The target is a DsrE family protein from unclassified Thermoplasmatales, possibly a single domain of it: MTGRALIIISSGEEAREKAMTGIMYAVNAKKNNWLDDVRLMFFGPSEKLILSEDEEIRNSMEAIRKAGLVPTACKAIARNEDIEPKLIKNGVNVEFVGTTISNLIREGYSVLTF

The starting antibody Fv, with heavy (HC) and light (LC) chains each numbered sequentially: VH: QVQLQESGPGLVKPSETLSLTCSVSGGIGKFMKVTWIRQPPGKGLEWVGYIIVGLFPDYNPSLKSRITISVAPSKNHFSLELTSMTAADTAVYYCARNSPVQPSGLGYWGQGTLVTVSS VL: DIVMTQSPVSLPVTPGEPASISCNSSQSLLDGYGKILLDWYLQKPGQSPKLMIYLASNRFFGVPDRFSGSGSGTDFTLKISRVEAEDVGVYYCMQDAGDLDTFGPGTRVDIK

Co-folded model of the target and the binder:
Amino acid sequence: MTGRALIIISSGEEAREKAMTGIMYAVNAKKNNWLDDVRLMFFGPSEKLILSEDEEIRNSMEAIRKAGLVPTACKAIARNEDIEPKLIKNGVNVEFVGTTISNLIREGYSVLTF
Amino acid sequence: QVQLQESGPGLVKPSETLSLTCSVSGGIGKFMKVTWIRQPPGKGLEWVGYIIVGLFPDYNPSLKSRITISVAPSKNHFSLELTSMTAADTAVYYCARNSPVQPSGLGYWGQGTLVTVSS
Amino acid sequence: DIVMTQSPVSLPVTPGEPASISCNSSQSLLDGYGKILLDWYLQKPGQSPKLMIYLASNRFFGVPDRFSGSGSGTDFTLKISRVEAEDVGVYYCMQDAGDLDTFGPGTRVDIK
């Protein structure tokens, strides 16, 4: 039995603790091999949250990197908010995520949203 | 200004447990990397273990069965317990953390505390 | 486990002249983001270690620009363009590319 998850972080500054909880799960699951695959996506207000320069956000992005996760963010939101270059500079893969999410669902990924 | 301070006994008897605490000015938050390092007299630095707050700790394999690292964020402390002490564990013990503005690397270190294991 | 080595073991220096210290890892320290997970620390006599260089080539805050770091996935160099008396001490490289942090054995820099 294969366990595979797509972790979608939608929450931004308005629900920071929820966003941090989702990141913590994704990092733990990846680092400790709790699942066969872990995919991390920032989709919504979280795309701006992860560009904040405070210590908590810097540490969370470092933890993502150290765990070997390369997160994805939605290109449409990134362009609308004029943040695409900043996301790329921070190691985030920016793409149109509608097909990515749908393909992962078709492949049997469990989707968790935060 | 970030400051770290080790505290604990300077003398430990063989077979007993060392308990050290590190206080962290400014507090301990999610995903902060906190680390213990030791240095036997006249020798190099040896990593003991670290914890990224919210994740499981990672320990030096040569010491793993004897180490517990824990974090008390509400008290701004993290701690080291090392069981079954021997003379080989005599060292200066340092605590360290990553920088708030640059998370890669151990940007801030305590002054270190000498722990001597003697009969 | 990633094994770290350093050379030379001891480096006598003359103030005003350049110095170079090598560090080698048994495995690549390059991560999936293109970052090289290698740091350099200086421990001056009687002091705690201090971070000098992070991610192979970036100077930490307050580190003079005479210090520079470079390297590839397994071979790394710390250079001091003109050594000053306060640069004496033991230099350690450290990797954090795996689950474990590993220090090199250290290079002692002393004035001749």
């Amino acid at each position: 039995m294969t366990g595979r998850a797509l972790i979608i972080i939608s929450s931004g500054e308005e629900a920071r603790e929820k966003a941090m909880t989702g990141i913590m799960y994704a990092v733990n699951a990846k680092k400790n091999n709790w699942l066969d695959d872990v995919r991390l996506m920032f989709f919504g207000p979280s795309e701006k949250l992860i560009l904040s320069e405070d210590e908590e956000i810097r540490n969370s992005m470092e933890a993502i990197r150290k765990a070997g996760l390369v997160p994805t963010a939605c290109k449409a939101i990134a362009r609308n908010e004029d943040i695409e270059p900043k996301l790329i500079k921070n190691g985030v893969n920016v793409e149109f995520v509608g097909t990515t999410i749908s393909n992962l669902i078709r492949e049997g990924y469990s989707v968790l949203t935060f | 200004q970030v400051q770290l301070q080790e505290s604990g006994p300077g003398l430990v008897k063989p077979s007993e447990t060392l308990s050290l605490t590190c206080s962290v000015s400014g507090g301990i938050g999610k995903f902060m990397k906190v680390t213990w390092i030791r240095q036997p007299p006249g020798k190099g630095l040896e990593w003991v273990g670290y914890i990224i707050v919210g994740l499981f700790p990672d320990y030096n394999p040569s010491l793993k069965s004897r180490i517990t690292i824990s974090v008390a964020p509400s008290k701004n402390h993290f701690s080291l317990e090392l069981t079954s002490m021997t003379a080989a564990d005599t060292a200066v013990y340092y605590c360290a953390r990553n920088s708030p503005v640059q998370p890669s690397g151990l940007g801030y270190w305590g002054q270190g505390t000498l722990v001597t294991v003697s009969s | 486990d990633i094994v770290m080595t350093q050379s030379p073991v001891s480096l006598p220096v003359t103030p005003g002249e350049p110095a170079s210290i090598s560090c080698n890892s048994s495995q690549s320290l390059l991560d999936g983001y293109g970052k090289i997970l290698l740091d350099w620390y200086l421990q001056k006599p009687g002091q705690s270690p201090k971070l000098m260089i992070y991610l192979a080539s970036n100077r930490f805050f307050g580190v003079p620009d005479r210090f520079s770091g470079s390297g590839s996935g397994t071979d790394f160099t710390l250079k001091i363009s003109r050594v000053e008396a306060e640069d004496v001490g033991v230099y350690y490289c450290m990797q954090d590319a795996g689950d474990l942090d590993t220090f090199g054995p250290g290079t002692r820099v002393d004035i001749k």

All structures and binding effects described here were computed, and none was measured.

The first variant was HC K30→R/I52→F. In CDR-H1, K30 had formed a salt bridge with target E17 and lain against M24, while I52 in CDR-H2 had touched only target K66. The pair was predicted to be beneficial and became the parent. R30 bridged both target E17 and E56, and F52 covered E62, A63 and K66. Arginine's broad charged group and the larger ring probably each reached more of the helical surface, though their contributions were not separated.

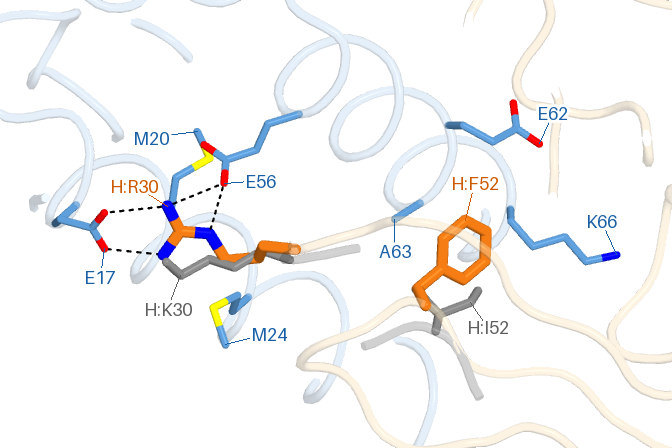
HC K30→R/I52→F beside target E17, M20, M24, E56, E62, A63 and K66, with old side chains gray, new ones orange and target residues blue. These views use one predicted model apiece and draw its polar contacts as dashes; the text counts only contacts that most of the models share.

HC R30→K/S104→F came with LC Y33→V/D96→N. HC R30 had held the two glutamates, and S104 had only grazed the target. LC Y33 had rested on target R65, V70, N90 and G91 and hydrogen-bonded to the L69 backbone, while LC D96 had paired with R65 and K66. The predicted effect was neutral. HC K30 lost the E56 bridge, HC F104 and LC V33 made little contact, and LC N96 traded salt bridges for backbone hydrogen bonds. The contacts did not explain why these losses cost so little.

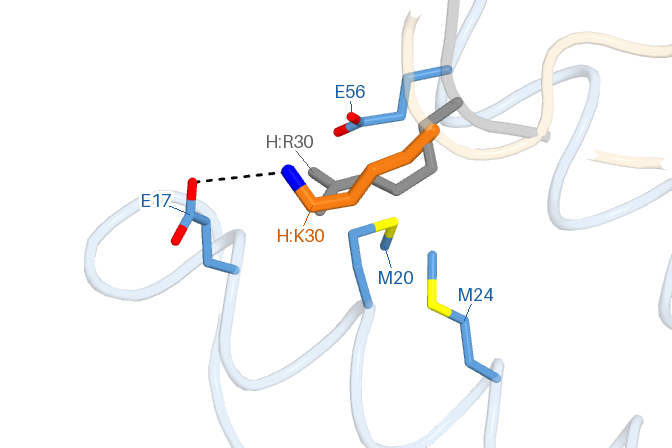
HC R30→K with target E17, M20, M24 and E56.

HC R30→K/F52→Y altered both the arginine bridging target E17 and E56 and the ring over E62, A63 and K66. It was expected to reduce affinity. K30 bridged only E17, and Y52 kept the same neighbors as phenylalanine. Since lysine had appeared in a neutral variant, the added hydroxyl was a suspect, perhaps because it was costly to bury.

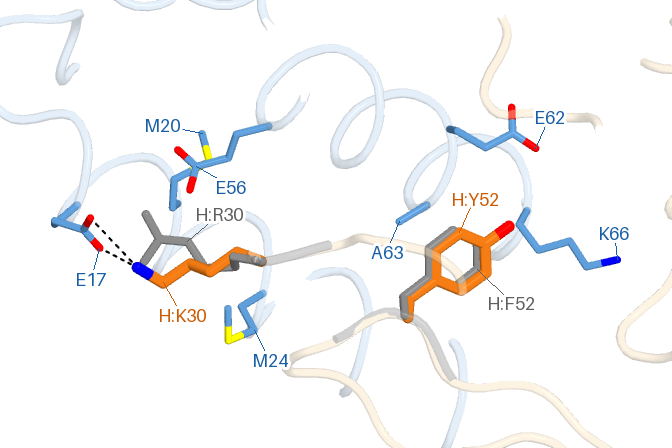
HC R30→K/F52→Y near target E17, M20, M24, E56, E62, A63 and K66.

In HC F52→L/V101→L, leucine replaced that same ring and a CDR-H3 valine that had made a backbone hydrogen bond to target R58. The prediction was deleterious. Neither leucine kept a steady contact, and HC F56 lost its hydrogen bonds to target N28 and K31. Leucine may have lacked the reach and flat face needed at 52.

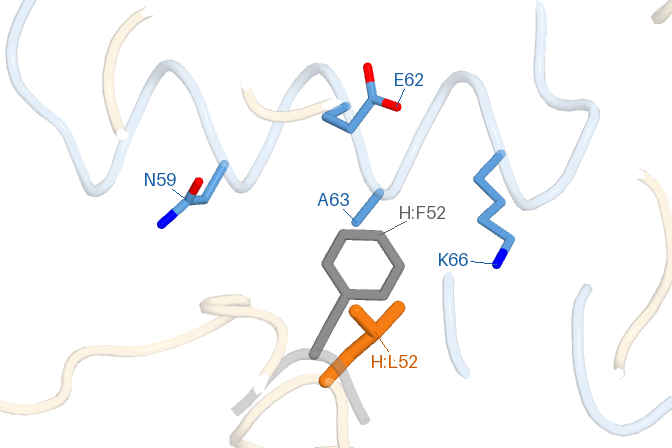
HC F52→L opposite target N59, E62, A63 and K66.

HC M32→Q/F52→Y combined the tyrosine with a change at a CDR-H1 methionine that had merely brushed target E55 and N59. Predicted affinity fell. Q32 gained a hydrogen bond to E55 and Y52 retained the ring's contacts, so the cause was not evident, although the hydroxyl was again present.

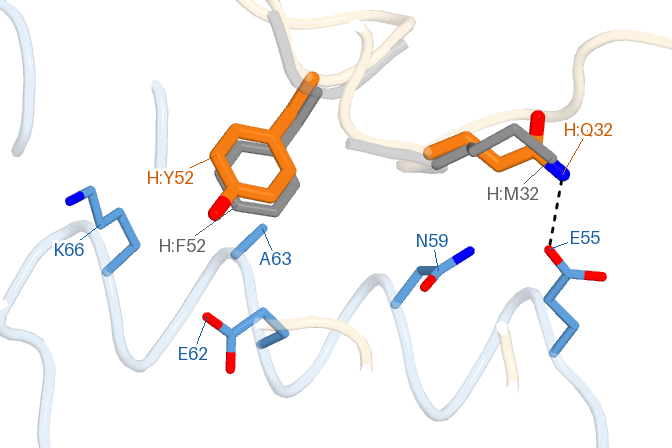
HC M32→Q/F52→Y with target E55, N59, E62, A63 and K66.

Next came HC M32→Q/N98→P/V101→R/Q102→N. N98 had hydrogen-bonded to target N59 and V101 to R58, whereas M32 had made marginal contact and Q102 none that lasted. This set was predicted to be deleterious. P98 lost the N59 bond and HC P103 came off R58, though R101 kept its backbone bond. Placing an arginine near target R58, or reshaping CDR-H3 at several points, could have been responsible.

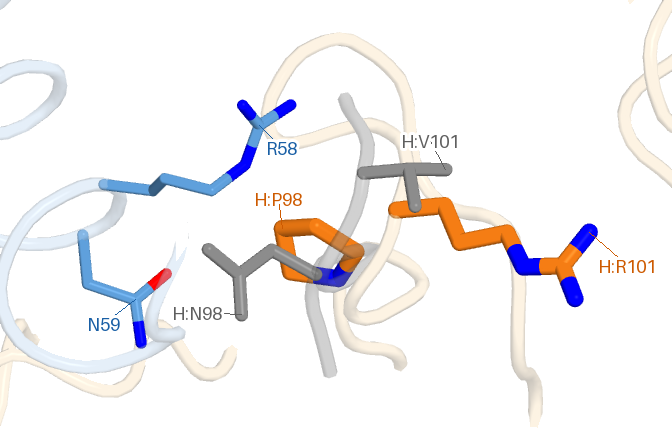
HC N98→P/V101→R beside target R58 and N59.

HC Y50→K/L55→W changed two CDR-H2 residues. Y50 had leaned on target K66, and L55 on M24, V27 and N28. Affinity was expected to drop sharply. K50 made no steady contact, and W55 left M24 and N28, touching V27, K31, A63 and A67 instead. Lysine would have been a poor neighbor for the positive K66, and tryptophan may have been too large for leucine's site.

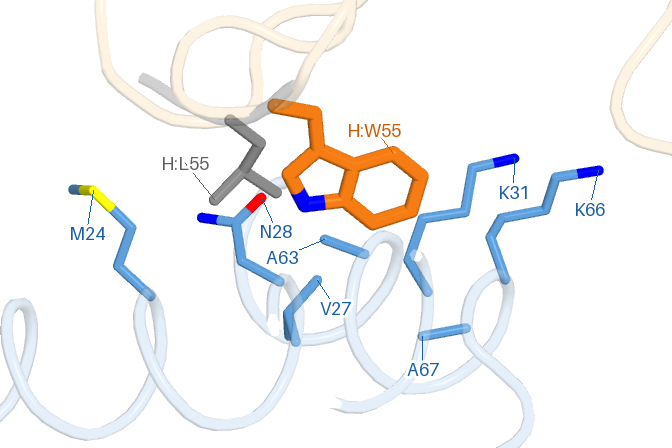
HC L55→W among target M24, V27, N28, K31, A63, K66 and A67.

HC F31→S/P103→N replaced a phenylalanine nestled among target M20, I23, M24, N59 and S60, and a proline lying on R58 and E62. The changes were predicted to be strongly deleterious. S31 hydrogen-bonded to N59 and S60 but left the methionines and isoleucine, and N103 scarcely reached R58. The new polar bonds apparently could not make up for the lost nonpolar packing.

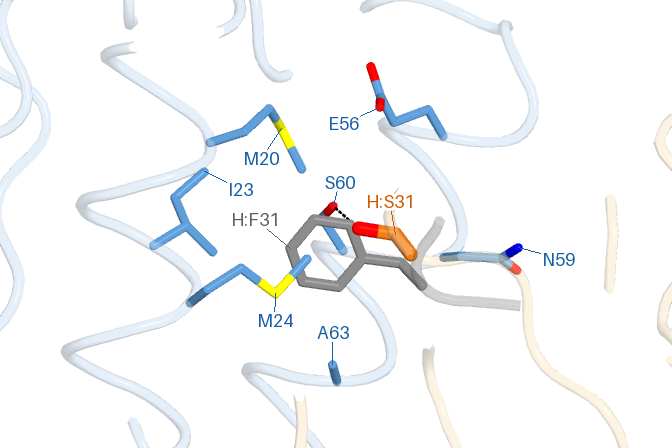
HC F31→S with target M20, I23, M24, E56, N59, S60 and A63.

HC N98→P/P100→A was combined with LC L37→Q/D96→N. HC N98 had bonded to target N59, HC P100 had touched E55, and LC L37 had lain along R65. LC D96 had bridged R65 and K66 but also sat near the negative E62. The set was expected to enhance affinity and became the new parent.

HC P98 gave up the N59 bond, while HC A100 and LC Q37 kept their predecessors' partners. LC N96 made backbone hydrogen bonds to R65 and K66 without repelling E62, and HC K33, previously near target K66, now formed a salt bridge with E62. Better charge matching may have helped. However, HC N98→P and LC D96→N had each appeared in a variant with no predicted gain, so no single change could take the credit.

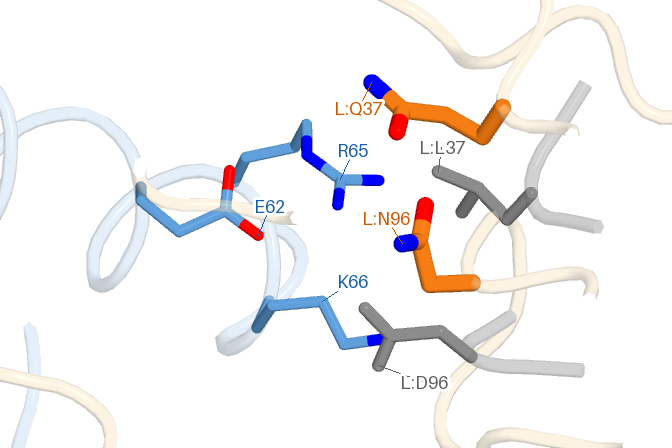
LC L37→Q/D96→N facing target E62, R65 and K66.

HC F52→Y/A100→S added hydroxyls to the ring over target E62, A63 and K66 and to the alanine against E55. A deleterious effect was predicted. Y52 kept its contacts, S100 only skimmed E55, and the bridge from HC K33 to E62 disappeared. Tyrosine at 52 had now accompanied a predicted loss with three different partners, which suggested it was unwelcome, though it was never tested alone.

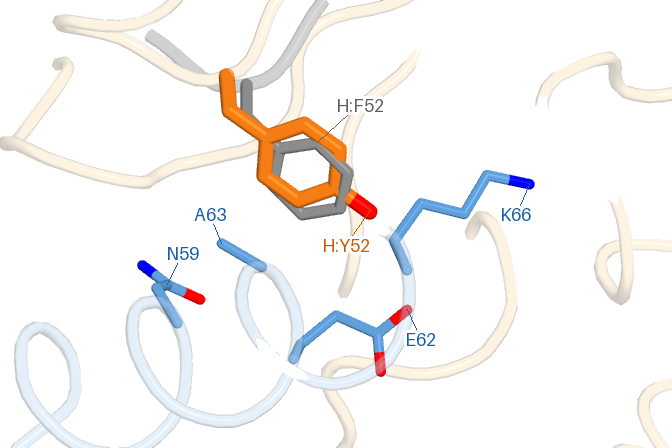
HC F52→Y against target N59, E62, A63 and K66.

In CDR-L1, LC Y33→L/K35→L replaced a tyrosine spanning target R65 and the loop residues L69, V70, P71 and G91, and a lysine just reaching K89. This was predicted to be neutral, and the parent stayed. L33 settled on target G91 and V92, and L35 remained peripheral. LC D31 lost its salt bridge to R65, while LC Q37 gained a hydrogen bond there. As with valine earlier, the ring at LC 33 seemed dispensable.

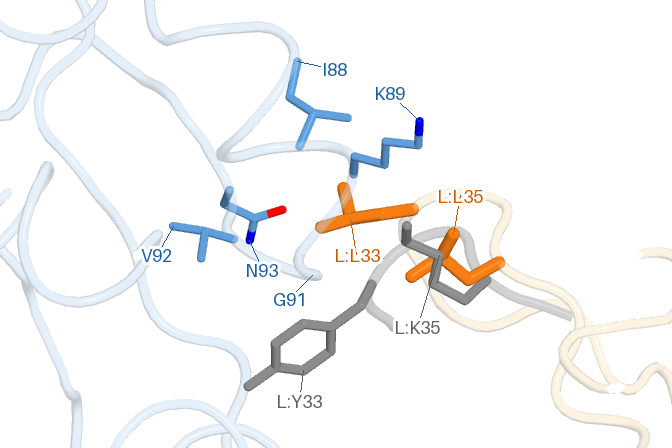
LC Y33→L/K35→L near target I88, K89, G91, V92 and N93, with the old binder laid onto the new pose.

Another variant joined HC D58→E/V101→Y with LC Q37→F/N96→Q. HC D58 had paired with target K31, HC V101 had bonded to R58, LC Q37 had touched R65, and LC N96 had bonded to R65 and K66. Expected affinity was essentially unchanged. Each replacement kept those interactions, although the bridges from HC K33 and LC D31 were lost. Retaining the charge at HC 58 and relying on backbone bonds at HC 101 and LC 96 probably made the swaps tolerable.

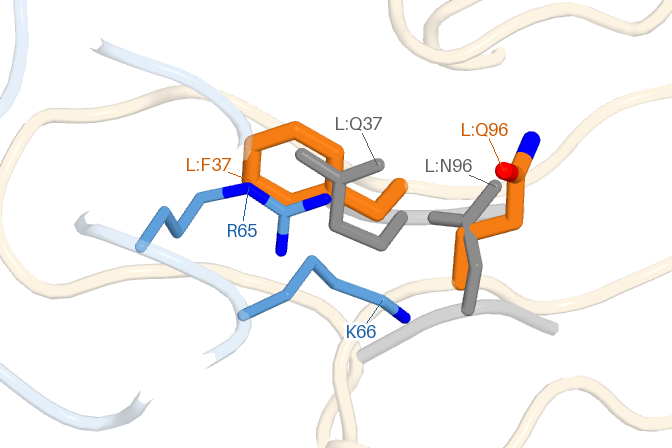
LC Q37→F/N96→Q next to target R65 and K66.

HC R30→I/G54→M replaced the arginine between target E17 and E56 and a glycine with only faint contact to M24 and N28. It was expected to reduce affinity. I30 touched E56 but could form neither salt bridge, and HC K33 also lost E62. M54 gained packing on M24 and a backbone bond to N28, which seemingly did not offset the missing charge pairs.

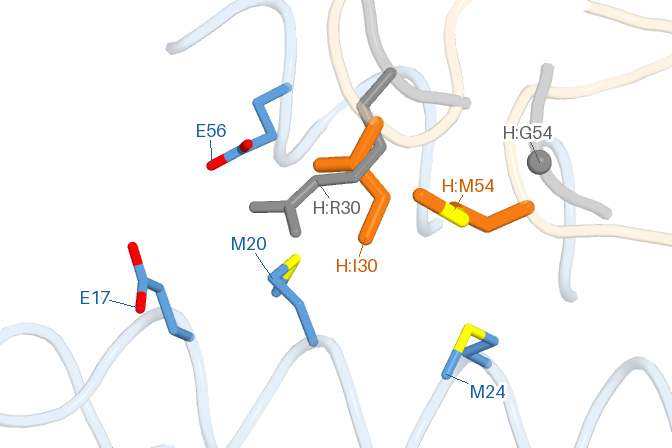
HC R30→I/G54→M with target E17, M20, M24 and E56.

HC K33→N was paired with LC D99→Y. The lysine had bridged target E62, and the CDR-L3 aspartate had lain at the edge of K66. The combination was predicted to be deleterious. HC N33 barely reached N59, while LC Y99 packed against K66 and A67 and HC F56 lost contact with V27 and K31. Losing the E62 bridge, removing an acid near K66, or crowding HC F56 could each have contributed.

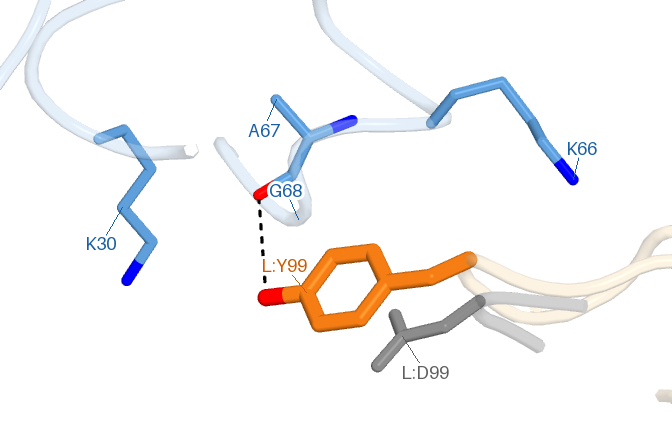
LC D99→Y beside target K30, K66, A67 and G68.

The best design by prediction therefore carried HC K30→R/I52→F/N98→P/P100→A and LC L37→Q/D96→N: VH: QVQLQESGPGLVKPSETLSLTCSVSGGIGRFMKVTWIRQPPGKGLEWVGYIFVGLFPDYNPSLKSRITISVAPSKNHFSLELTSMTAADTAVYYCARPSAVQPSGLGYWGQGTLVTVSS VL: DIVMTQSPVSLPVTPGEPASISCNSSQSLLDGYGKIQLDWYLQKPGQSPKLMIYLASNRFFGVPDRFSGSGSGTDFTLKISRVEAEDVGVYYCMQNAGDLDTFGPGTRVDIK

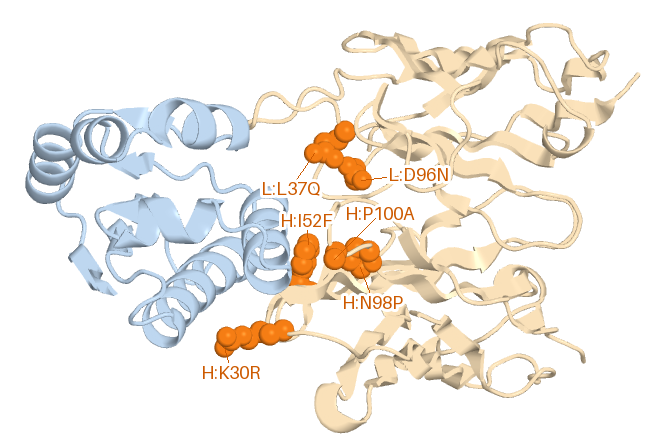
The whole final complex, with the target pale blue, the binder pale orange and side chains that differ from the start as orange spheres.

The predictions favored nonpolar packing on the target's helices, flanked by matched charges. The core was phenylalanine at HC 31 against target M20 and M24, phenylalanine at HC 52 over E62, A63 and K66, and leucine at HC 55 on M24 and V27, supported by HC Y50, F56 and P103. Around it, the best design placed arginine at HC 30 for target E17 and E56, lysine at HC 33 for E62, arginine at HC 97 for E55, and an acid at HC 58 for K31. A neutral amide served at LC 96, and LC 33 and 37 accepted varied side chains.

Because changes always came in groups, the cautions are inferences. The predictions most strongly disfavored small polar residues at HC 31 and 103 together, and lysine at HC 50 combined with tryptophan at HC 55. They also argued against tyrosine or leucine at HC 52 and against removing the positive charge at HC 30 or 33.